# Fitting a helical minibinder to an acidic site on a DUF4303 protein

An acidic protein surface poses an awkward problem. Its carboxylates offer salt bridges, but they are already comfortable in water, and a binder has to compensate for any water it displaces. This site, on a DUF4303 domain-containing protein from Pseudomonadota, mixes such residues with aromatic rings and exposed loop backbone.

Nothing here was measured: both the structures and the outcomes are computed predictions.

Target sequence: MSSIDSLEAQVKAALLERLPAVLQSIPRDEALYCLLLCYTNEDTGAAWPPFLVWGKTSYRDQIVATGESVSYYLWAPDEIREVQGYDDEYWFDDESLVELCARHADLIDVGNSQEPVLRVLAGLVPEVRRLVQAAGLPVTDDFVVAYADNTGAVDTVGAMEAVVDSSLWAVLKQRGYV

Starting 75-residue minibinder: SLYEKIKNIPKSPDPNFEAKRILRQLEQRLHNKRKVKGRDEIIKLIRKYIKNVDKIPLKKIVDFALKVLELIEKH

The binder presented mainly its second helix to the target, with further contacts from its first and third helices and a loop. Each trial mutated the best design so far, called the reference, and was compared with it.

## Trial 1: R24M+R29K+K51R

The R24M+R29K+K51R variant was predicted to bind far less strongly than the starting design. On the binder's second helix, R24 had formed salt bridges with target D78 and E82 and a hydrogen bond to the T151 backbone, while R29 had paired with target D43. K51, on the third helix, had only grazed target E82.

The variant had no reliable bound structure. Methionine's lack of charge made R24M a natural suspect, but simultaneous mutations could not be judged separately.

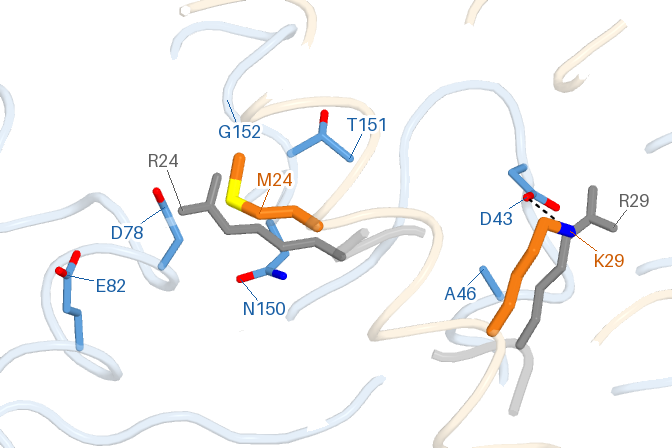
R24M+R29K near target D43, D78, E82 and T151, with old side chains gray, new ones orange and target residues blue. Throughout, dashed lines are the polar contacts of just the one model drawn; only those that persist from model to model count as bonds in the text.

## Trial 2: K5L+R29Q+N32G

With K5L+R29Q+N32G in place, the binder was expected to hold the target much more loosely, and it found no convincing placement. Binder K5, on the first helix, had paired with target E42, R29 with D43, and N32 had hydrogen-bonded to the backbone of target W48. The replacements removed both positive charges and the asparagine's amide, any of which might have mattered.

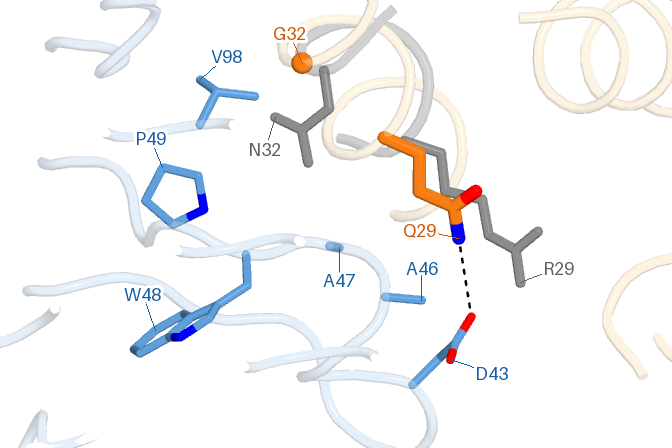
R29Q+N32G with target D43, A46, A47 and W48.

## Trial 3: Q25L

Q25L came out as neutral for predicted affinity. Binder Q25, in the second helix, had rested against target T40 and D43. Leucine kept those contacts and also reached T151, while binder I50 lost touch with target E82. In this setting, a nonpolar side chain of similar size apparently served as well as the amide. The reference was unchanged.

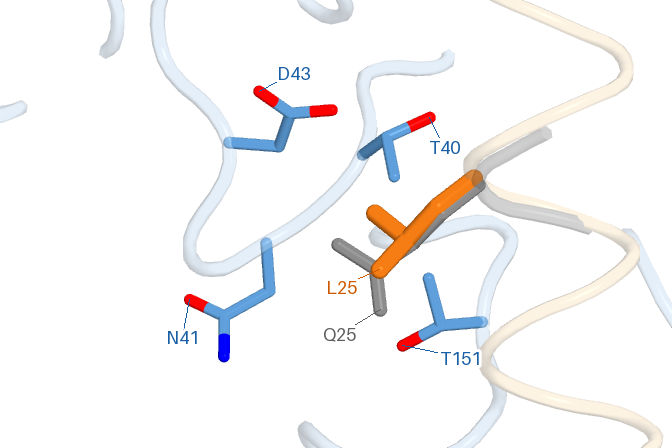
Q25L beside target T40, D43 and T151.

## Trial 4: Q28M

Q28M made for a worse binder in the prediction. Binder Q28 had lain against target A47, F51 and W91 while hydrogen-bonding to T40 and the backbone of A47 and P49.

Methionine still touched the aromatic rings but lost those hydrogen bonds. The binder shifted, pulling its F17 away from target G152 and its R24 from T151. This pocket seemed to need polar groups as well as packing.

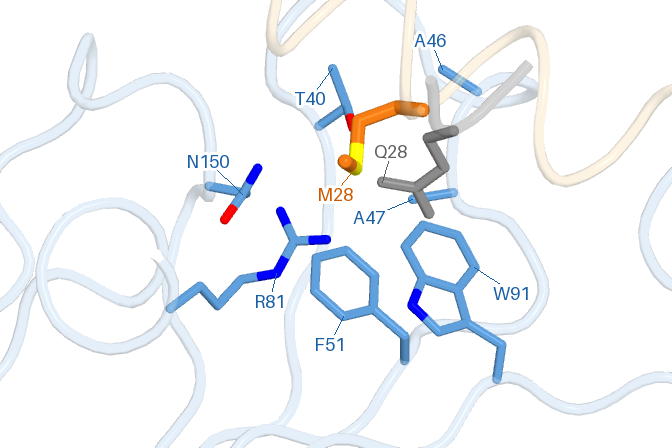
Q28M among target T40, A47, F51 and W91.

## Trial 5: R24T

R24T fell far below the reference in predicted binding, leaving no credible complex. Threonine is short and uncharged, a poor stand-in for an arginine that spanned target D78, E82 and T151. This single mutation suggested that binder R24 was an anchor, and that its loss might have been enough to explain the first trial.

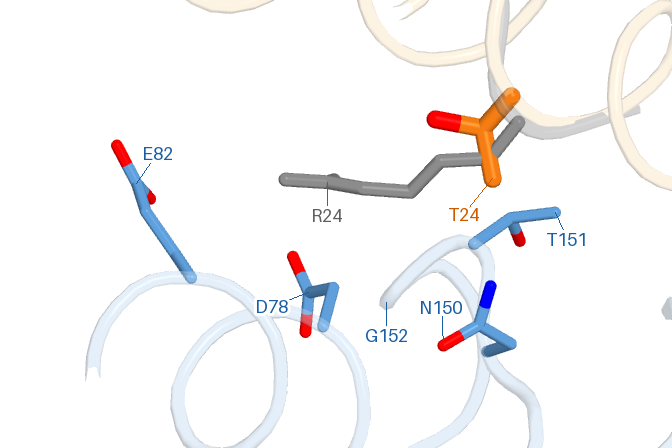
R24T with target D78, E82, N150 and T151.

## Trial 6: R47V

The R47V variant was predicted to bind less strongly. Binder R47, on the third helix, had packed against target Y86 and paired with E89, despite lying near the positive R81. Valine kept the Y86 contact but gave up the salt bridge, and binder R24 lost its hydrogen bond to target T151. Relief from R81 apparently did not cover these losses.

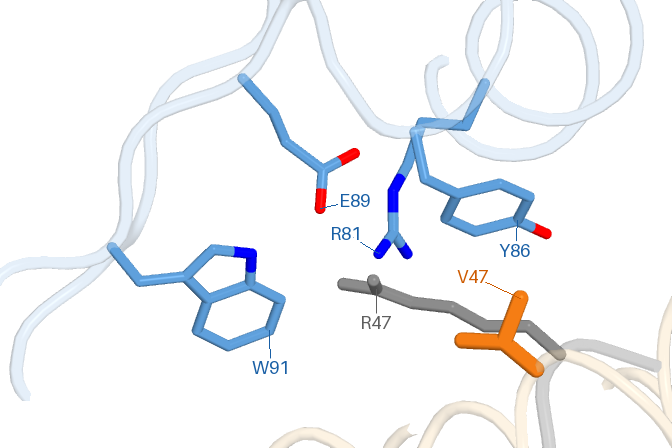
R47V near target R81, Y86 and E89.

## Trial 7: R21E

Once R21E was introduced, predicted binding became far weaker, and no dependable bound arrangement remained. Binder R21 had simply packed against target T151, a modest contact for so large an effect. The likely explanation was electrostatic, since glutamate brought a negative charge into the neighborhood of target E42 and D78.

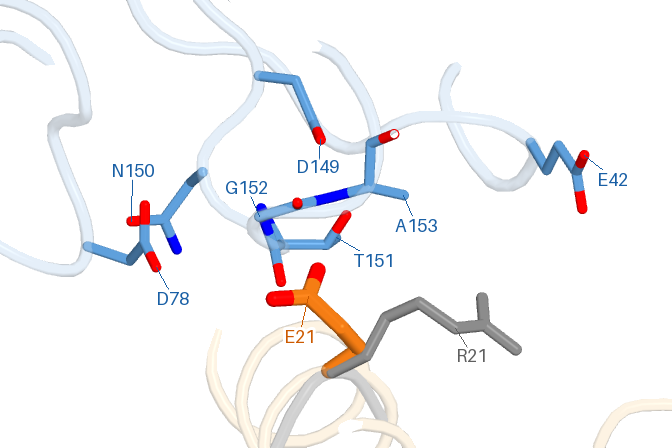
The R21E variant laid onto the earlier design's pose, near target E42, D78 and T151.

## Trial 8: E27Y

E27Y was computed to be roughly affinity-neutral. Binder E27 had formed a salt bridge with target R81 and touched W91, but also sat close to the negative E89. Tyrosine packed against Y86 and W91 and hydrogen-bonded to E89. The gains and losses, including loss of the salt bridge from binder K5 to target E42, seemed to cancel. The starting design remained the reference.

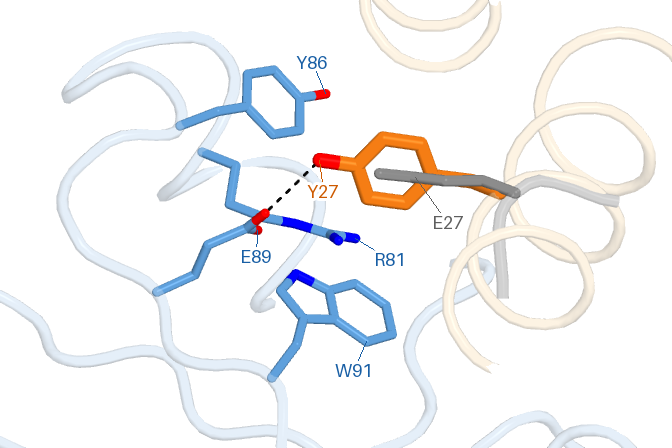
E27Y among target R81, Y86, E89 and W91.

## Trial 9: R29E

R29E gave what was modelled as a better binder, and it became the reference. Charge alone did not explain this, because binder R29 had paired with target D43 and glutamate put a like charge beside it.

However, E29 packed against target A47 as well as A46. Binder Q25 gained hydrogen bonds to target T40 and the D43 backbone, while binder Q28 traded its bond to T40 for one to the C38 backbone. A better local fit may have outweighed the repulsion.

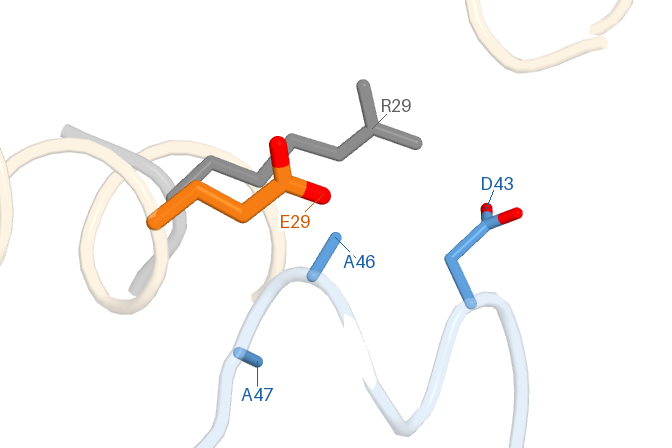
R29E beside target D43, A46 and A47.

## Trial 10: R24Q+Q25K+R47V

Against the new reference, R24Q+Q25K+R47V performed far worse in predicted binding and yielded no trustworthy complex. It removed the binder arginines that had paired with target D78, E82 and E89, and replaced the glutamine bonded to T40 and D43. Single mutations at 24 and 47 had already been costly, so the result said little about lysine at 25.

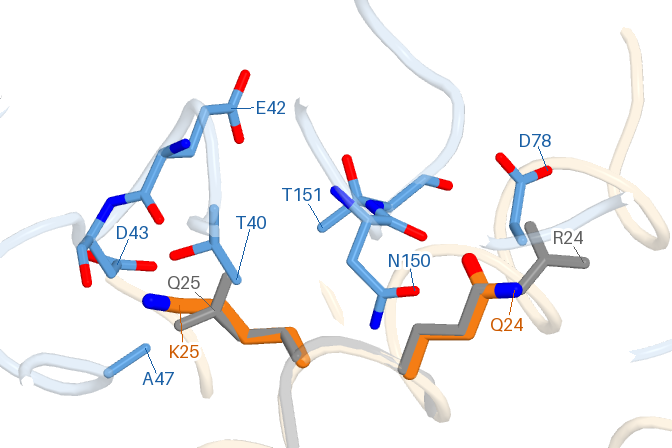
R24Q+Q25K laid onto the earlier design's pose, near target T40, D43, D78 and T151.

## Trial 11: K5R+E27I+E29S

The K5R+E27I+E29S variant was expected to bind much less strongly, with no clear way of sitting on the target. Binder K5 had paired with target E42 and D43, E27 with R81, and E29 had covered A46 and A47. Isoleucine could offer neither glutamate's charge nor tyrosine's hydroxyl, and serine had little packing surface. Which change mattered most was unresolved.

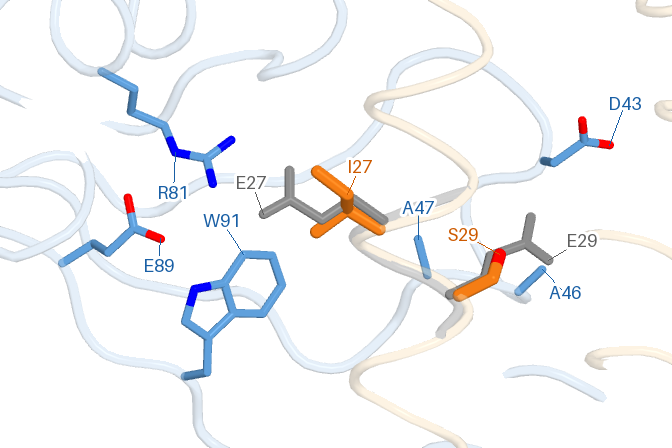
E27I+E29S laid onto the earlier design's pose, near target D43, A46, A47 and R81.

## Trial 12: Q25I

With Q25I, the binder was predicted to grip the target more loosely. Isoleucine touched target T40 and D43 but could not keep glutamine's hydrogen bonds to them. Binder Q28 and E29 also lost interactions with target A47.

Leucine had been tolerated here, but before Q25 acquired those bonds. The changed background could explain the difference, as could isoleucine's branching near the backbone, which suits helices less well.

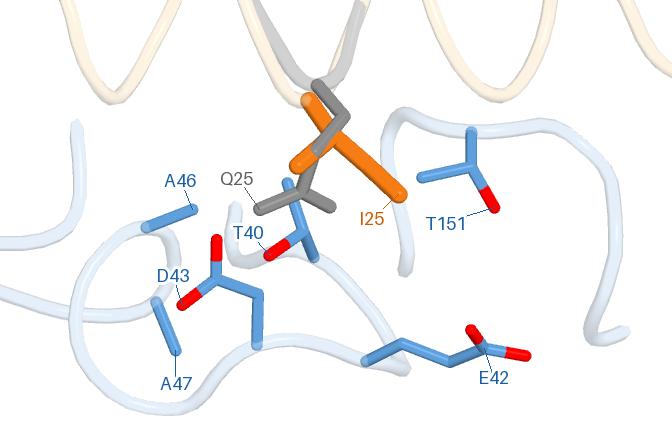
Q25I with target T40, D43 and A47.

## Trial 13: K5Q+R21G+K51L

K5Q+R21G+K51L sharply reduced predicted affinity, and the binder had no well-defined position on the target. In the reference, binder K5 and R21 both paired with target E42, whereas K51 was peripheral. Losing both charges at E42 was a plausible cause, although glycine could also have loosened the second helix.

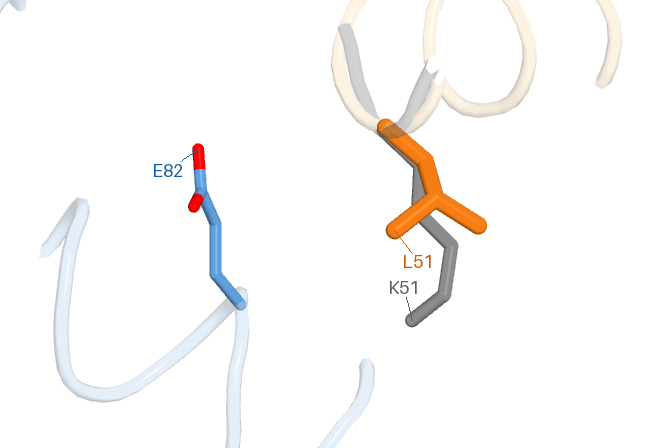
K51L laid onto the earlier design's pose, near target E82.

## Trial 14: R21K+Q28H+R34P

R21K+Q28H+R34P was predicted to be a better binder, and all three mutations joined E29 in the new reference. Binder K21 preserved arginine's salt bridge with target E42 and its packing on T151. H28 kept glutamine's packing against T40, A47, F51 and W91, but hydrogen-bonded to T40 and the P49 backbone instead of the C38 and A47 backbone. Histidine, unlike methionine, offers a flat ring with polar nitrogens.

In the binder's loop, P34 gave up arginine's salt bridge and backbone hydrogen bond with target D93 and made no lasting contact. The gain could not be assigned to any one mutation.

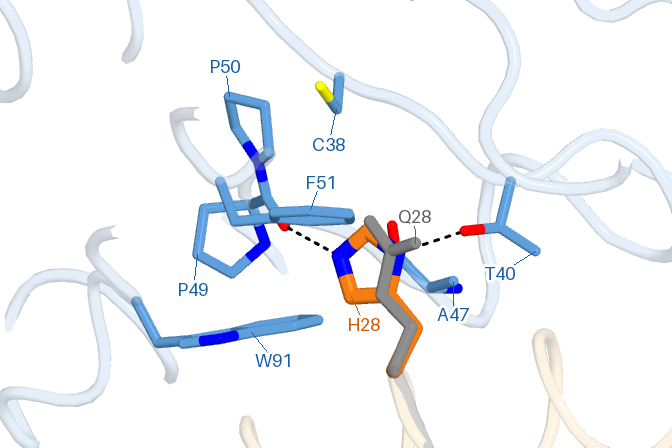
Q28H among target T40, A47, P49, F51 and W91.

## Trial 15: E29R

E29R outperformed the reference in predicted binding and replaced it. Binder E29 had by now lost contact with target A47, keeping A46 and its unfavorable proximity to D43. Arginine restored the D43 salt bridge and packed against both alanines.

Opposite mutations at 29 had thus each helped, in different backgrounds. Both added contact with A47, which hinted that fit mattered alongside charge.

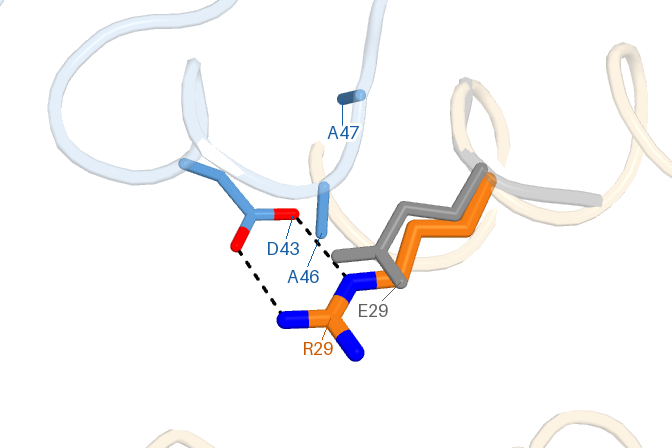
E29R beside target D43, A46 and A47.

## Trial 16: K35Y

The K35Y variant was computed to bind about as strongly as the reference, and was not kept. Binder K35, in the loop, had paired with target E95, while tyrosine found no stable partner. The salt bridge from binder K5 to target E42 also disappeared. Both pairs seemed dispensable here, perhaps because water competes well for exposed charges.

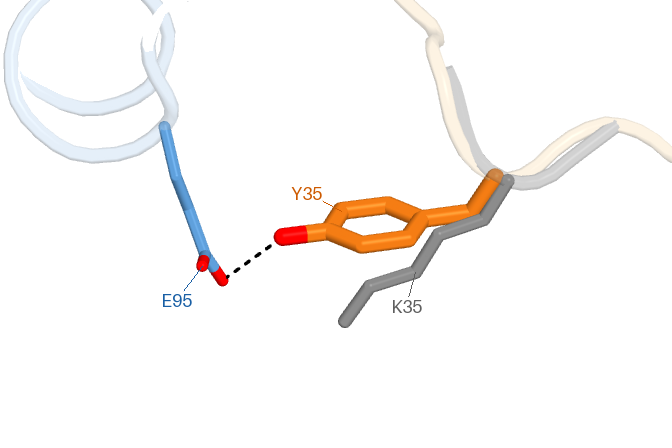
K35Y near target E95.

## The resulting design

The best design came from trial 15 and carried R21K+Q28H+R34P, with position 29 back to its original arginine. Its interface was modelled with confidence, and its predicted binding was far better than that of the starting design.

Final sequence: SLYEKIKNIPKSPDPNFEAKKILRQLEHRLHNKPKVKGRDEIIKLIRKYIKNVDKIPLKKIVDFALKVLELIEKH

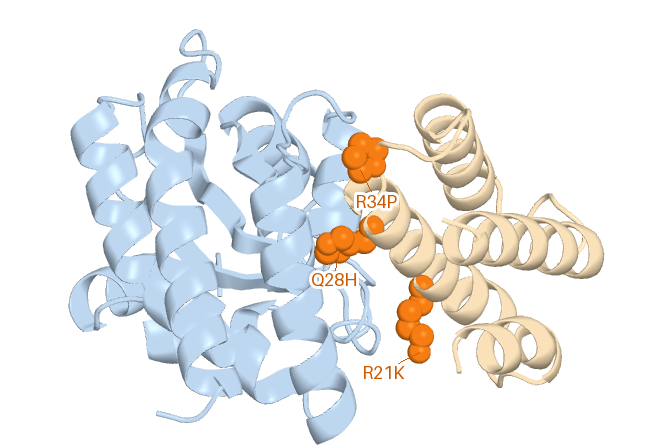
The final complex, with the target pale blue, the binder pale orange and side chains that differ from the start as orange spheres.

## What this target wants

The predictions favored an interface carried by the binder's second helix. They called for arginine at 24, facing target D78, E82 and T151, and a positive side chain at 21, near E42. Position 28 suited a residue that could both pack against target F51 and W91 and form hydrogen bonds, with histidine in the best design. Alongside it, the predictions favored glutamine at 25, by target T40 and D43, and arginine at 29, covering A46 and A47, though both preferences depended on the background. On the third helix, R47 was worth keeping for target Y86 and E89.

Tyrosine was tolerated at binder positions 27 and 35 without a predicted gain. The changes to avoid were removing the arginine at 24, putting an acid at 21, and swapping the polar groups at 28 or 47 for purely hydrophobic ones.